# Substitutions in a minibinder against HypA

Our target was the hydrogenase maturation nickel metallochaperone HypA, from an unclassified Paludibacterium.

Target sequence: MHELMLAESVVRIVEQTASRAGASKVTRVRLALGALAHVDADALLYCCQLVARDGPAAGAEYEVERPPAEAWCANCLQLVSPVALAAPCPQCGGFQLDIRAGEEMQVLEIAVA

Starting minibinder: DLLGRSGPDAEIELLLPLDPGPGNLITITVTITVTRKDGSESVRTFRRTVNDDSPEDWQELRRVMSRQAELALQ

Folding the sequences together gives this model.
């Protein structure tokens, strides 16, 4: 269910962008799903293909980038890579983390033909 | 076919990255690849910044894309 709602949003953006560019067919979609995003990538891609099946993005190939987690640890005064949003700093075990990257859920680009 | 420019000897593929910046400005990099029946390719790449809220900016992008597609087909 969560991935289906996200897929509806992704496909809407893809179809709107293709329409604005004057294209009638989308062949590839590239997504960023950060390491800290709470989404099952395989489930999301399946839902995207299902949602898009009767439109200009039907049959499009999907590519997923997985940007790594980056957080500033105020205790360690350095960047670290936590395993999850609520996880402690992997260096010191503290929770004073400022997330800088890893939460991405966005369409990076589309290919049209 | 993209923009009505595809023919029997060539195909056109555009790659439109979606990287919106603050203030509704989007920088779009367009790569037009014409792939011929023998497998050869002609590639043209250009970049434009459009205001996502401006239909005029999107129309101008389409005009540039059409011109670049014509050049790629030569």
């Amino acid at each position: 269910m969560h991935e289906l709602m996200l897929a509806e949003s992704v496909v809407r953006i893809v179809e709107q962008t293709a329409s604005r560019a004057g294209a009638s067919k989308v062949t590839r979609v590239r997504l960023a799903l950060g390491a800290l995003a709470h989404v099952d990538a395989d489930a999301l891609l399946y839902c995207c293909q299902l949602v898009a099946r009767d439109g200009p993005a039907a049959g499009a190939e999907y590519e997923v980038e997985r940007p790594p987690a980056e957080a500033w640890c105020a205790n360690c005064l350095q960047l670290v890579s936590p395993v999850a949003l609520a996880a402690p700093c992997p260096q010191c075990g503290g929770f004073q983390l400022d997330i800088r990257a890893g939460e991405e859920m966005q369409v990076l680009e589309i290919a049209v033909a | 076919d993209l923009l009505g420019r595809s023919g029997p000897d060539a195909e056109i593929e555009l790659l439109l990255p979606l990287d919106p910046g603050p203030g509704n400005l989007i920088t779009i990099t367009v790569t037009i690849t014409v792939t011929r029946k023998d497998g050869s390719e002609s590639v043209r790449t250009f970049r434009r910044t459009v205001n996502d809220d401006s239909p005029e900016d999107w129309q101008e992008l389409r005009r540039v894309m059409s011109r670049q597609a014509e050049l790629a087909l030569q």

All structures and effects on binding described here came from computational prediction, not from experiments.

## E13M

We began with E13M, and predicted affinity decreased. On the binder's first strand, E13 had formed a salt bridge with target R28, hydrogen-bonded to T27 and rested against A111. With methionine, the binder could not be placed reliably, perhaps because an uncharged side chain could not replace those polar contacts.

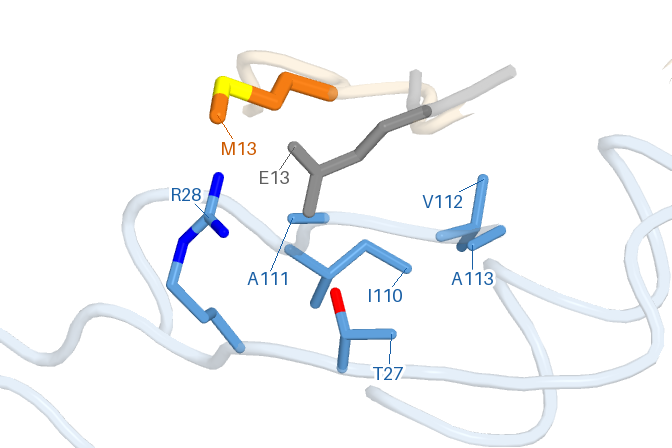
E13M overlaid on the earlier pose, with the old side chain gray, the new one orange, and target residues including T27, R28 and A111 blue. These views use one predicted model apiece and draw its polar contacts as dashes; a bond that most other predictions lack is treated as absent in the text.

## R62L

R62L was computed to be unfavorable. From the binder's helix, R62 had hydrogen-bonded to the backbone of target R20 and leaned on A21. A leucine side chain offered no hydrogen-bond donor, which may explain why no convincing complex emerged.

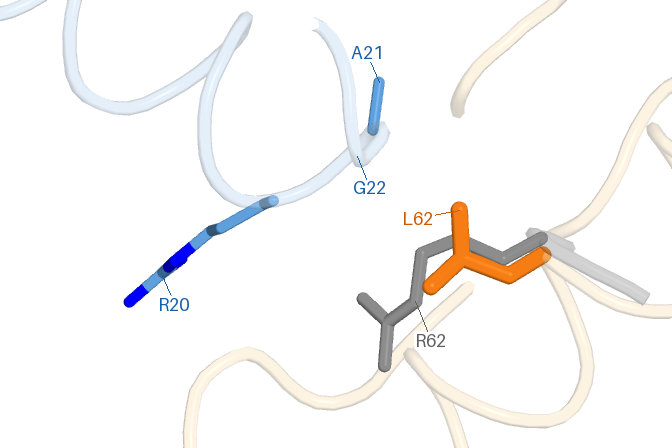
R62L beside target R20, A21 and G22.

## L3E/I12W/R62K

With L3E/I12W/R62K, the modelled interaction got weaker and the binder's position became uncertain. Binder L3 had only grazed target A21 and G22, as I12 had target V112 and A113. Lysine kept the charge of R62 but perhaps not its reach, although any of the three substitutions could have been responsible.

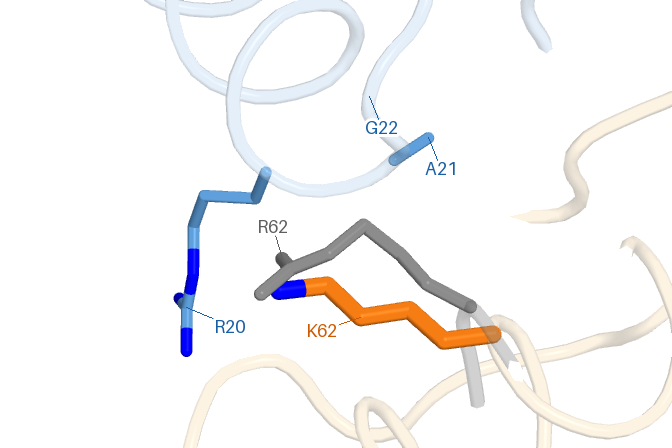
R62K near target R20, A21 and G22.

## L2D/E13W/R62Y

The candidate L2D/E13W/R62Y was expected to be a weaker binder. It put a charge where binder loop residue L2 had touched the nonpolar target residues A23, V112 and A113, and it replaced both E13 and R62 with aromatics. No dependable arrangement resulted, and the effects could not be separated.

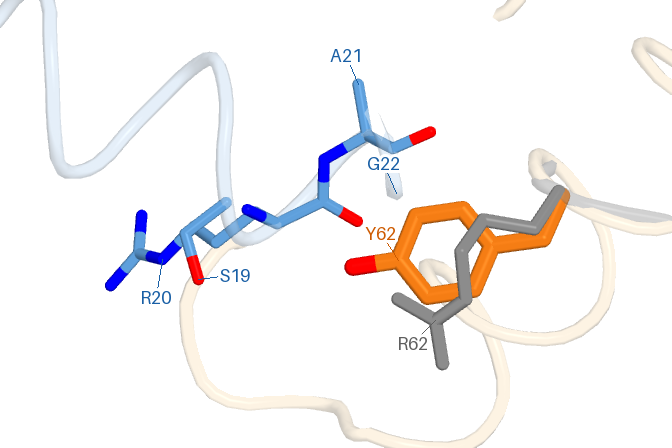
R62Y overlaid on the earlier pose, near target S19 through G22.

## L2V/L3F/D52V

Predicted affinity increased with L2V/L3F/D52V. Among these binder loop residues, V2 retained only its contact with target A23, F3 brushed target A21, and V52 gave up the salt bridge to target R20. Binder R62 also let go of the target.

Along the binder's strand, however, L16 gained packing against target A21, and L18 against target L108 and E109. That closer fit may have outweighed the losses, though no single substitution could take the credit. We carried all three forward as the best design so far.

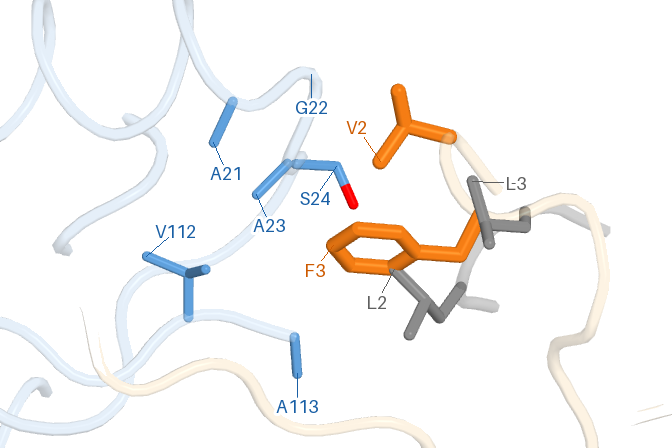
L2V and L3F near target A21, A23, V112 and A113, with the old binder overlaid on the new pose.

## L14E

L14E was computed to be strongly unfavorable. Binder L14 had paired backbone to backbone with target V112 while also packing against it. Glutamate left the binder without a reliable placement, plausibly because a negative charge was costly beside this nonpolar part of the target strand.

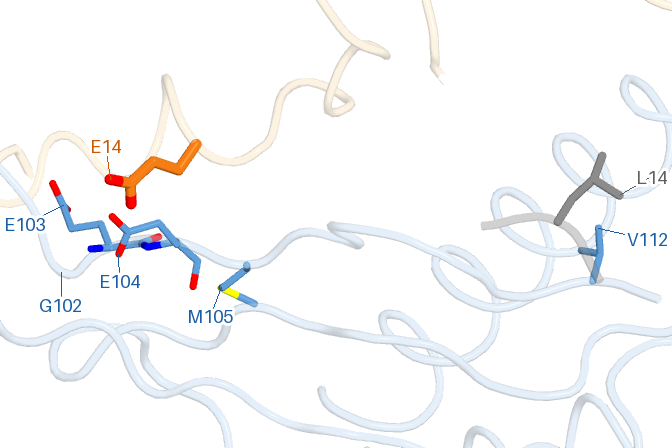
L14E overlaid on the earlier pose, with target E103, E104, M105 and V112.

## L16A

L16A was expected to hurt binding. Binder L16 had nestled among target T17, A21, I110 and V112, and shared a backbone hydrogen bond with I110. Alanine held no consistent contact, and the binder docked differently, suggesting that the larger side chain had helped to position the strand.

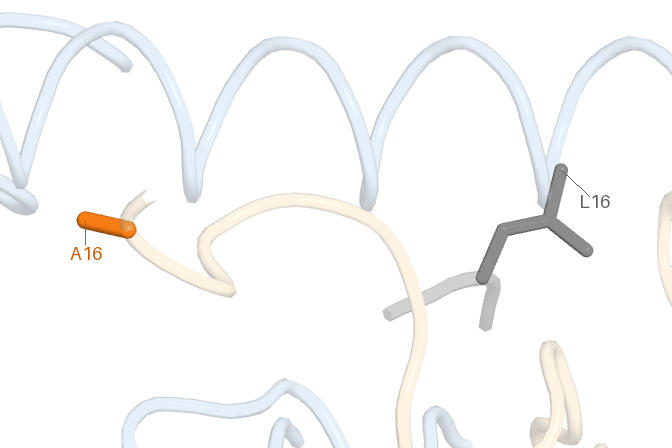
L16A, with the old binder overlaid on the new pose and no target residue near enough to draw.

## L18Q

Predicted affinity decreased sharply with L18Q. Binder L18 had contacted I13 and T17 on the target's helix and V107, L108 and E109 on its strand, with a backbone hydrogen bond to L108. The polar amide of glutamine probably suited this largely nonpolar patch poorly, and no trustworthy complex was obtained.

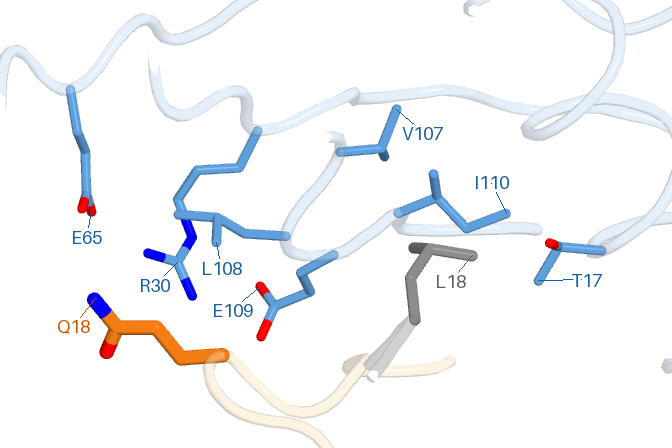
L18Q overlaid on the earlier pose, near target T17, V107, L108 and E109.

## F3Q/L15E/L16H

The modelled interaction got weaker with F3Q/L15E/L16H. The binder shifted, and its Q3 found no lasting contact. Binder position 15 left target A111 to skim Q106 through L108, while H16 touched target I13 and paired with the backbone of V107 instead of I110. Together, these more polar side chains seemed to favor another strand alignment.

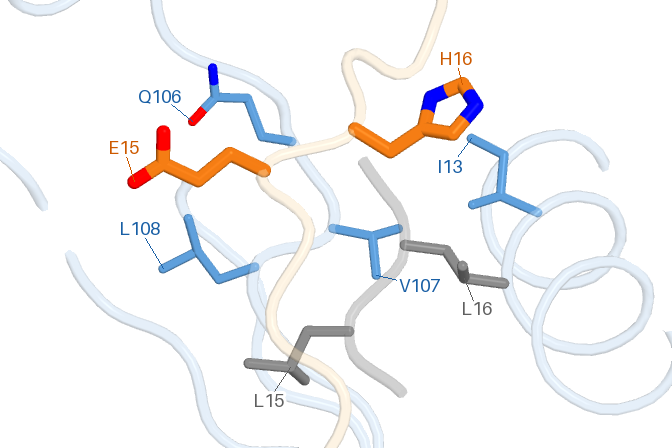
L16H and L15E with target I13, Q106, V107 and L108, the old binder overlaid on the new pose.

## P17R

With P17R, predicted affinity increased greatly. Direct contacts did not explain this, since both side chains only brushed target L108 and E109. Elsewhere, binder R62 regained its hold on target R20 and A21, and binder M65 settled against A21, while binder L16 lost packing on target T17, A21 and I110.

So what might have happened? Proline, with its constrained backbone and missing amide hydrogen, may have strained the strand, and replacing it may have let the binder seat better. This candidate became the best design so far.

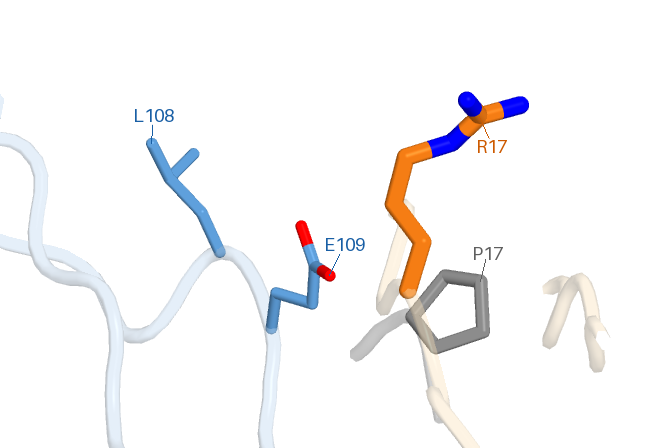
P17R beside target L108 and E109.

## L14M

L14M was expected to help binding. The backbone hydrogen bond to target V112 persisted, and binder F3 now packed against V112 as well. Flexible, unbranched methionine may have made room for that ring. We kept M14 in the best design so far.

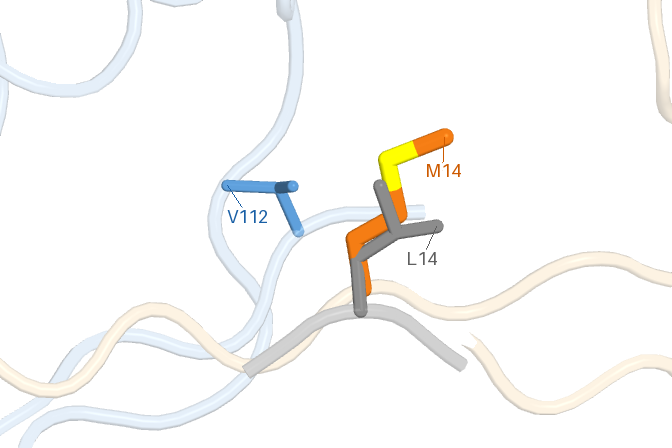
L14M next to target V112.

## L15S

L15S left predicted affinity about the same. Like leucine, serine at this strand position lay against target E109 and A111, and it added a hydrogen bond to E109. That bond may simply have offset the smaller nonpolar surface. We stayed with L15.

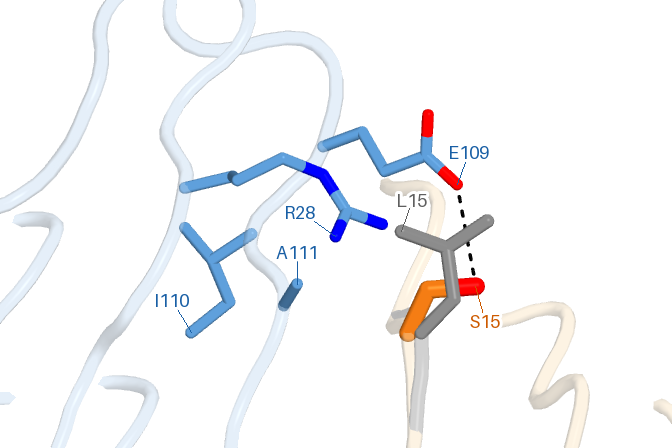
L15S with target R28, E109, I110 and A111.

## M14Q

M14Q was computed to be roughly neutral. Backbone pairing with target V112 survived, although binder F3 lost its packing there. Position 14 thus seemed to tolerate polarity, pointing to charge as glutamate's problem, although glutamate had been tried in an earlier design. M14 remained.

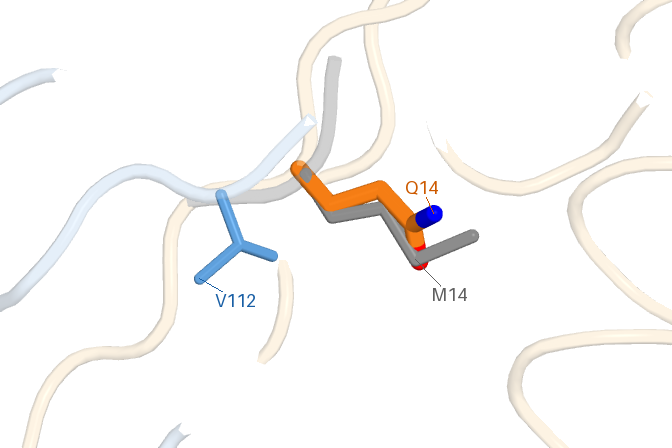
M14Q next to target V112.

## M65I

The modelled interaction was essentially unchanged by M65I. Isoleucine on the binder's helix scarcely reached target A21, where methionine had packed. Meanwhile, binder M14 gained contact with target V112, and binder L16 with target I110, possibly in compensation. The substitution was not kept.

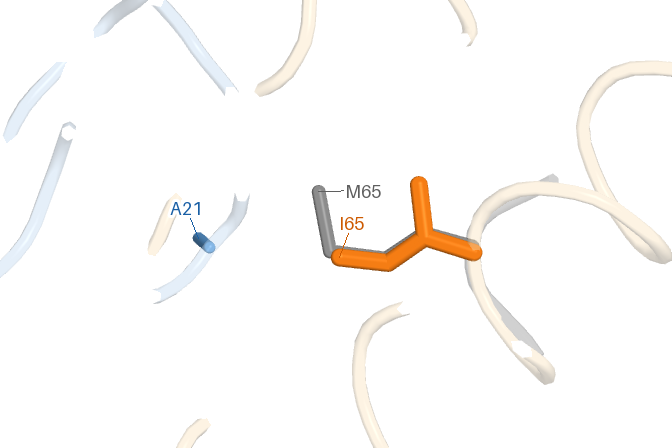
M65I beside target A21.

## F3R/L15R/R17K

The candidate F3R/L15R/R17K was expected to bind about as well as the best design so far. Binder R3 lost the ring's contacts with target G22, A23, V112 and A113, and binder K17 remained peripheral. Binder R15 formed a salt bridge with target E109 but approached the positive charge of target R28. Gains and losses may have cancelled, and none of the three was carried forward.

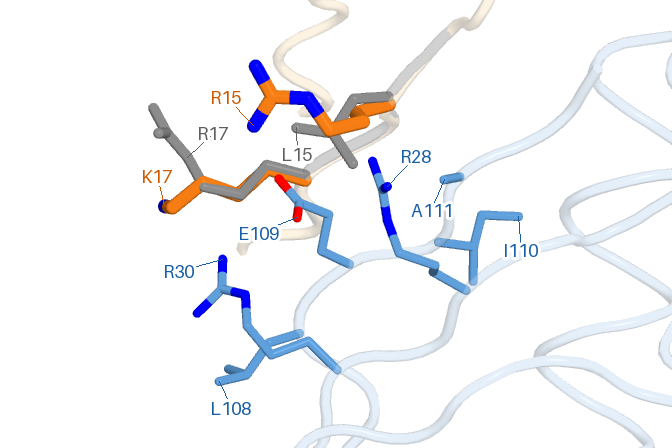
L15R and R17K near target R28, R30, L108, E109 and A111.

## E13D/L15S/L16F

With E13D/L15S/L16F, the modelled interaction got much weaker. The shorter binder D13 lost the salt bridge to target R28 and the packing on A111. Binder S15 again hydrogen-bonded to target E109, and binder F16 kept its backbone bond to target I110 while touching A21 and V112. New contacts from binder L18 to target V107 and binder V52 to target R20 did not rescue the candidate.

Because L15S alone had been neutral, suspicion fell on the shortened acid, the bulky ring or the combination. We set this candidate aside.

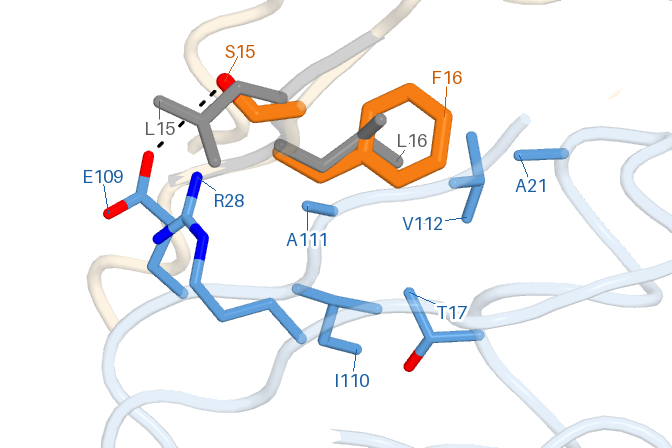
L16F and L15S among target T17, A21, E109, I110 and V112.

## The best design and what the predictions favored

The best design overall carried L2V/L3F/L14M/P17R/D52V. Its interface was modelled with confidence, and it was expected to be a much stronger binder than the starting design.

Final sequence: DVFGRSGPDAEIEMLLRLDPGPGNLITITVTITVTRKDGSESVRTFRRTVNVDSPEDWQELRRVMSRQAELALQ

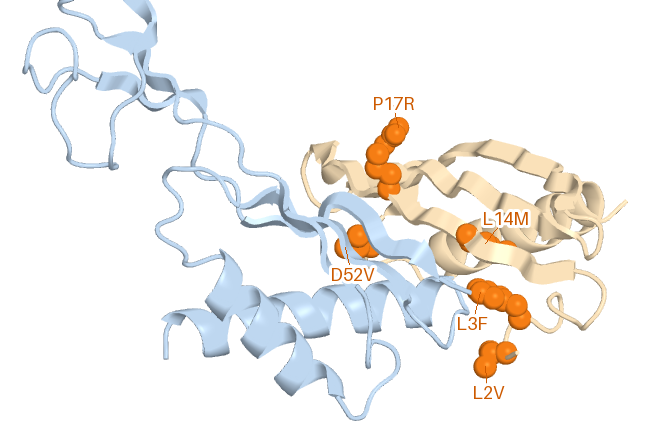
The whole final complex, with the target pale blue, the binder pale orange and the side chains changed from the start as orange spheres.

What, then, did this target want? The predictions favored a binder strand whose positions 14, 16 and 18 paired with the backbones of target V112, I110 and L108. They preferred leucine at 16 and 18, and an uncharged, flexible residue such as methionine or glutamine at 14. Arginine was strongly favored over proline at 17, while position 15 appeared tolerant.

Around that strand, the predictions favored glutamate at binder position 13, within reach of target R28, and arginine at 62, which joined binder W58 and M65 in covering target R20 and A21. Binder F3 added packing near the target's C-terminus but appeared replaceable. The things to avoid, by these predictions, were negative charge at 14, a very small side chain at 16, proline at 17, a polar amide at 18, and giving up E13 or R62.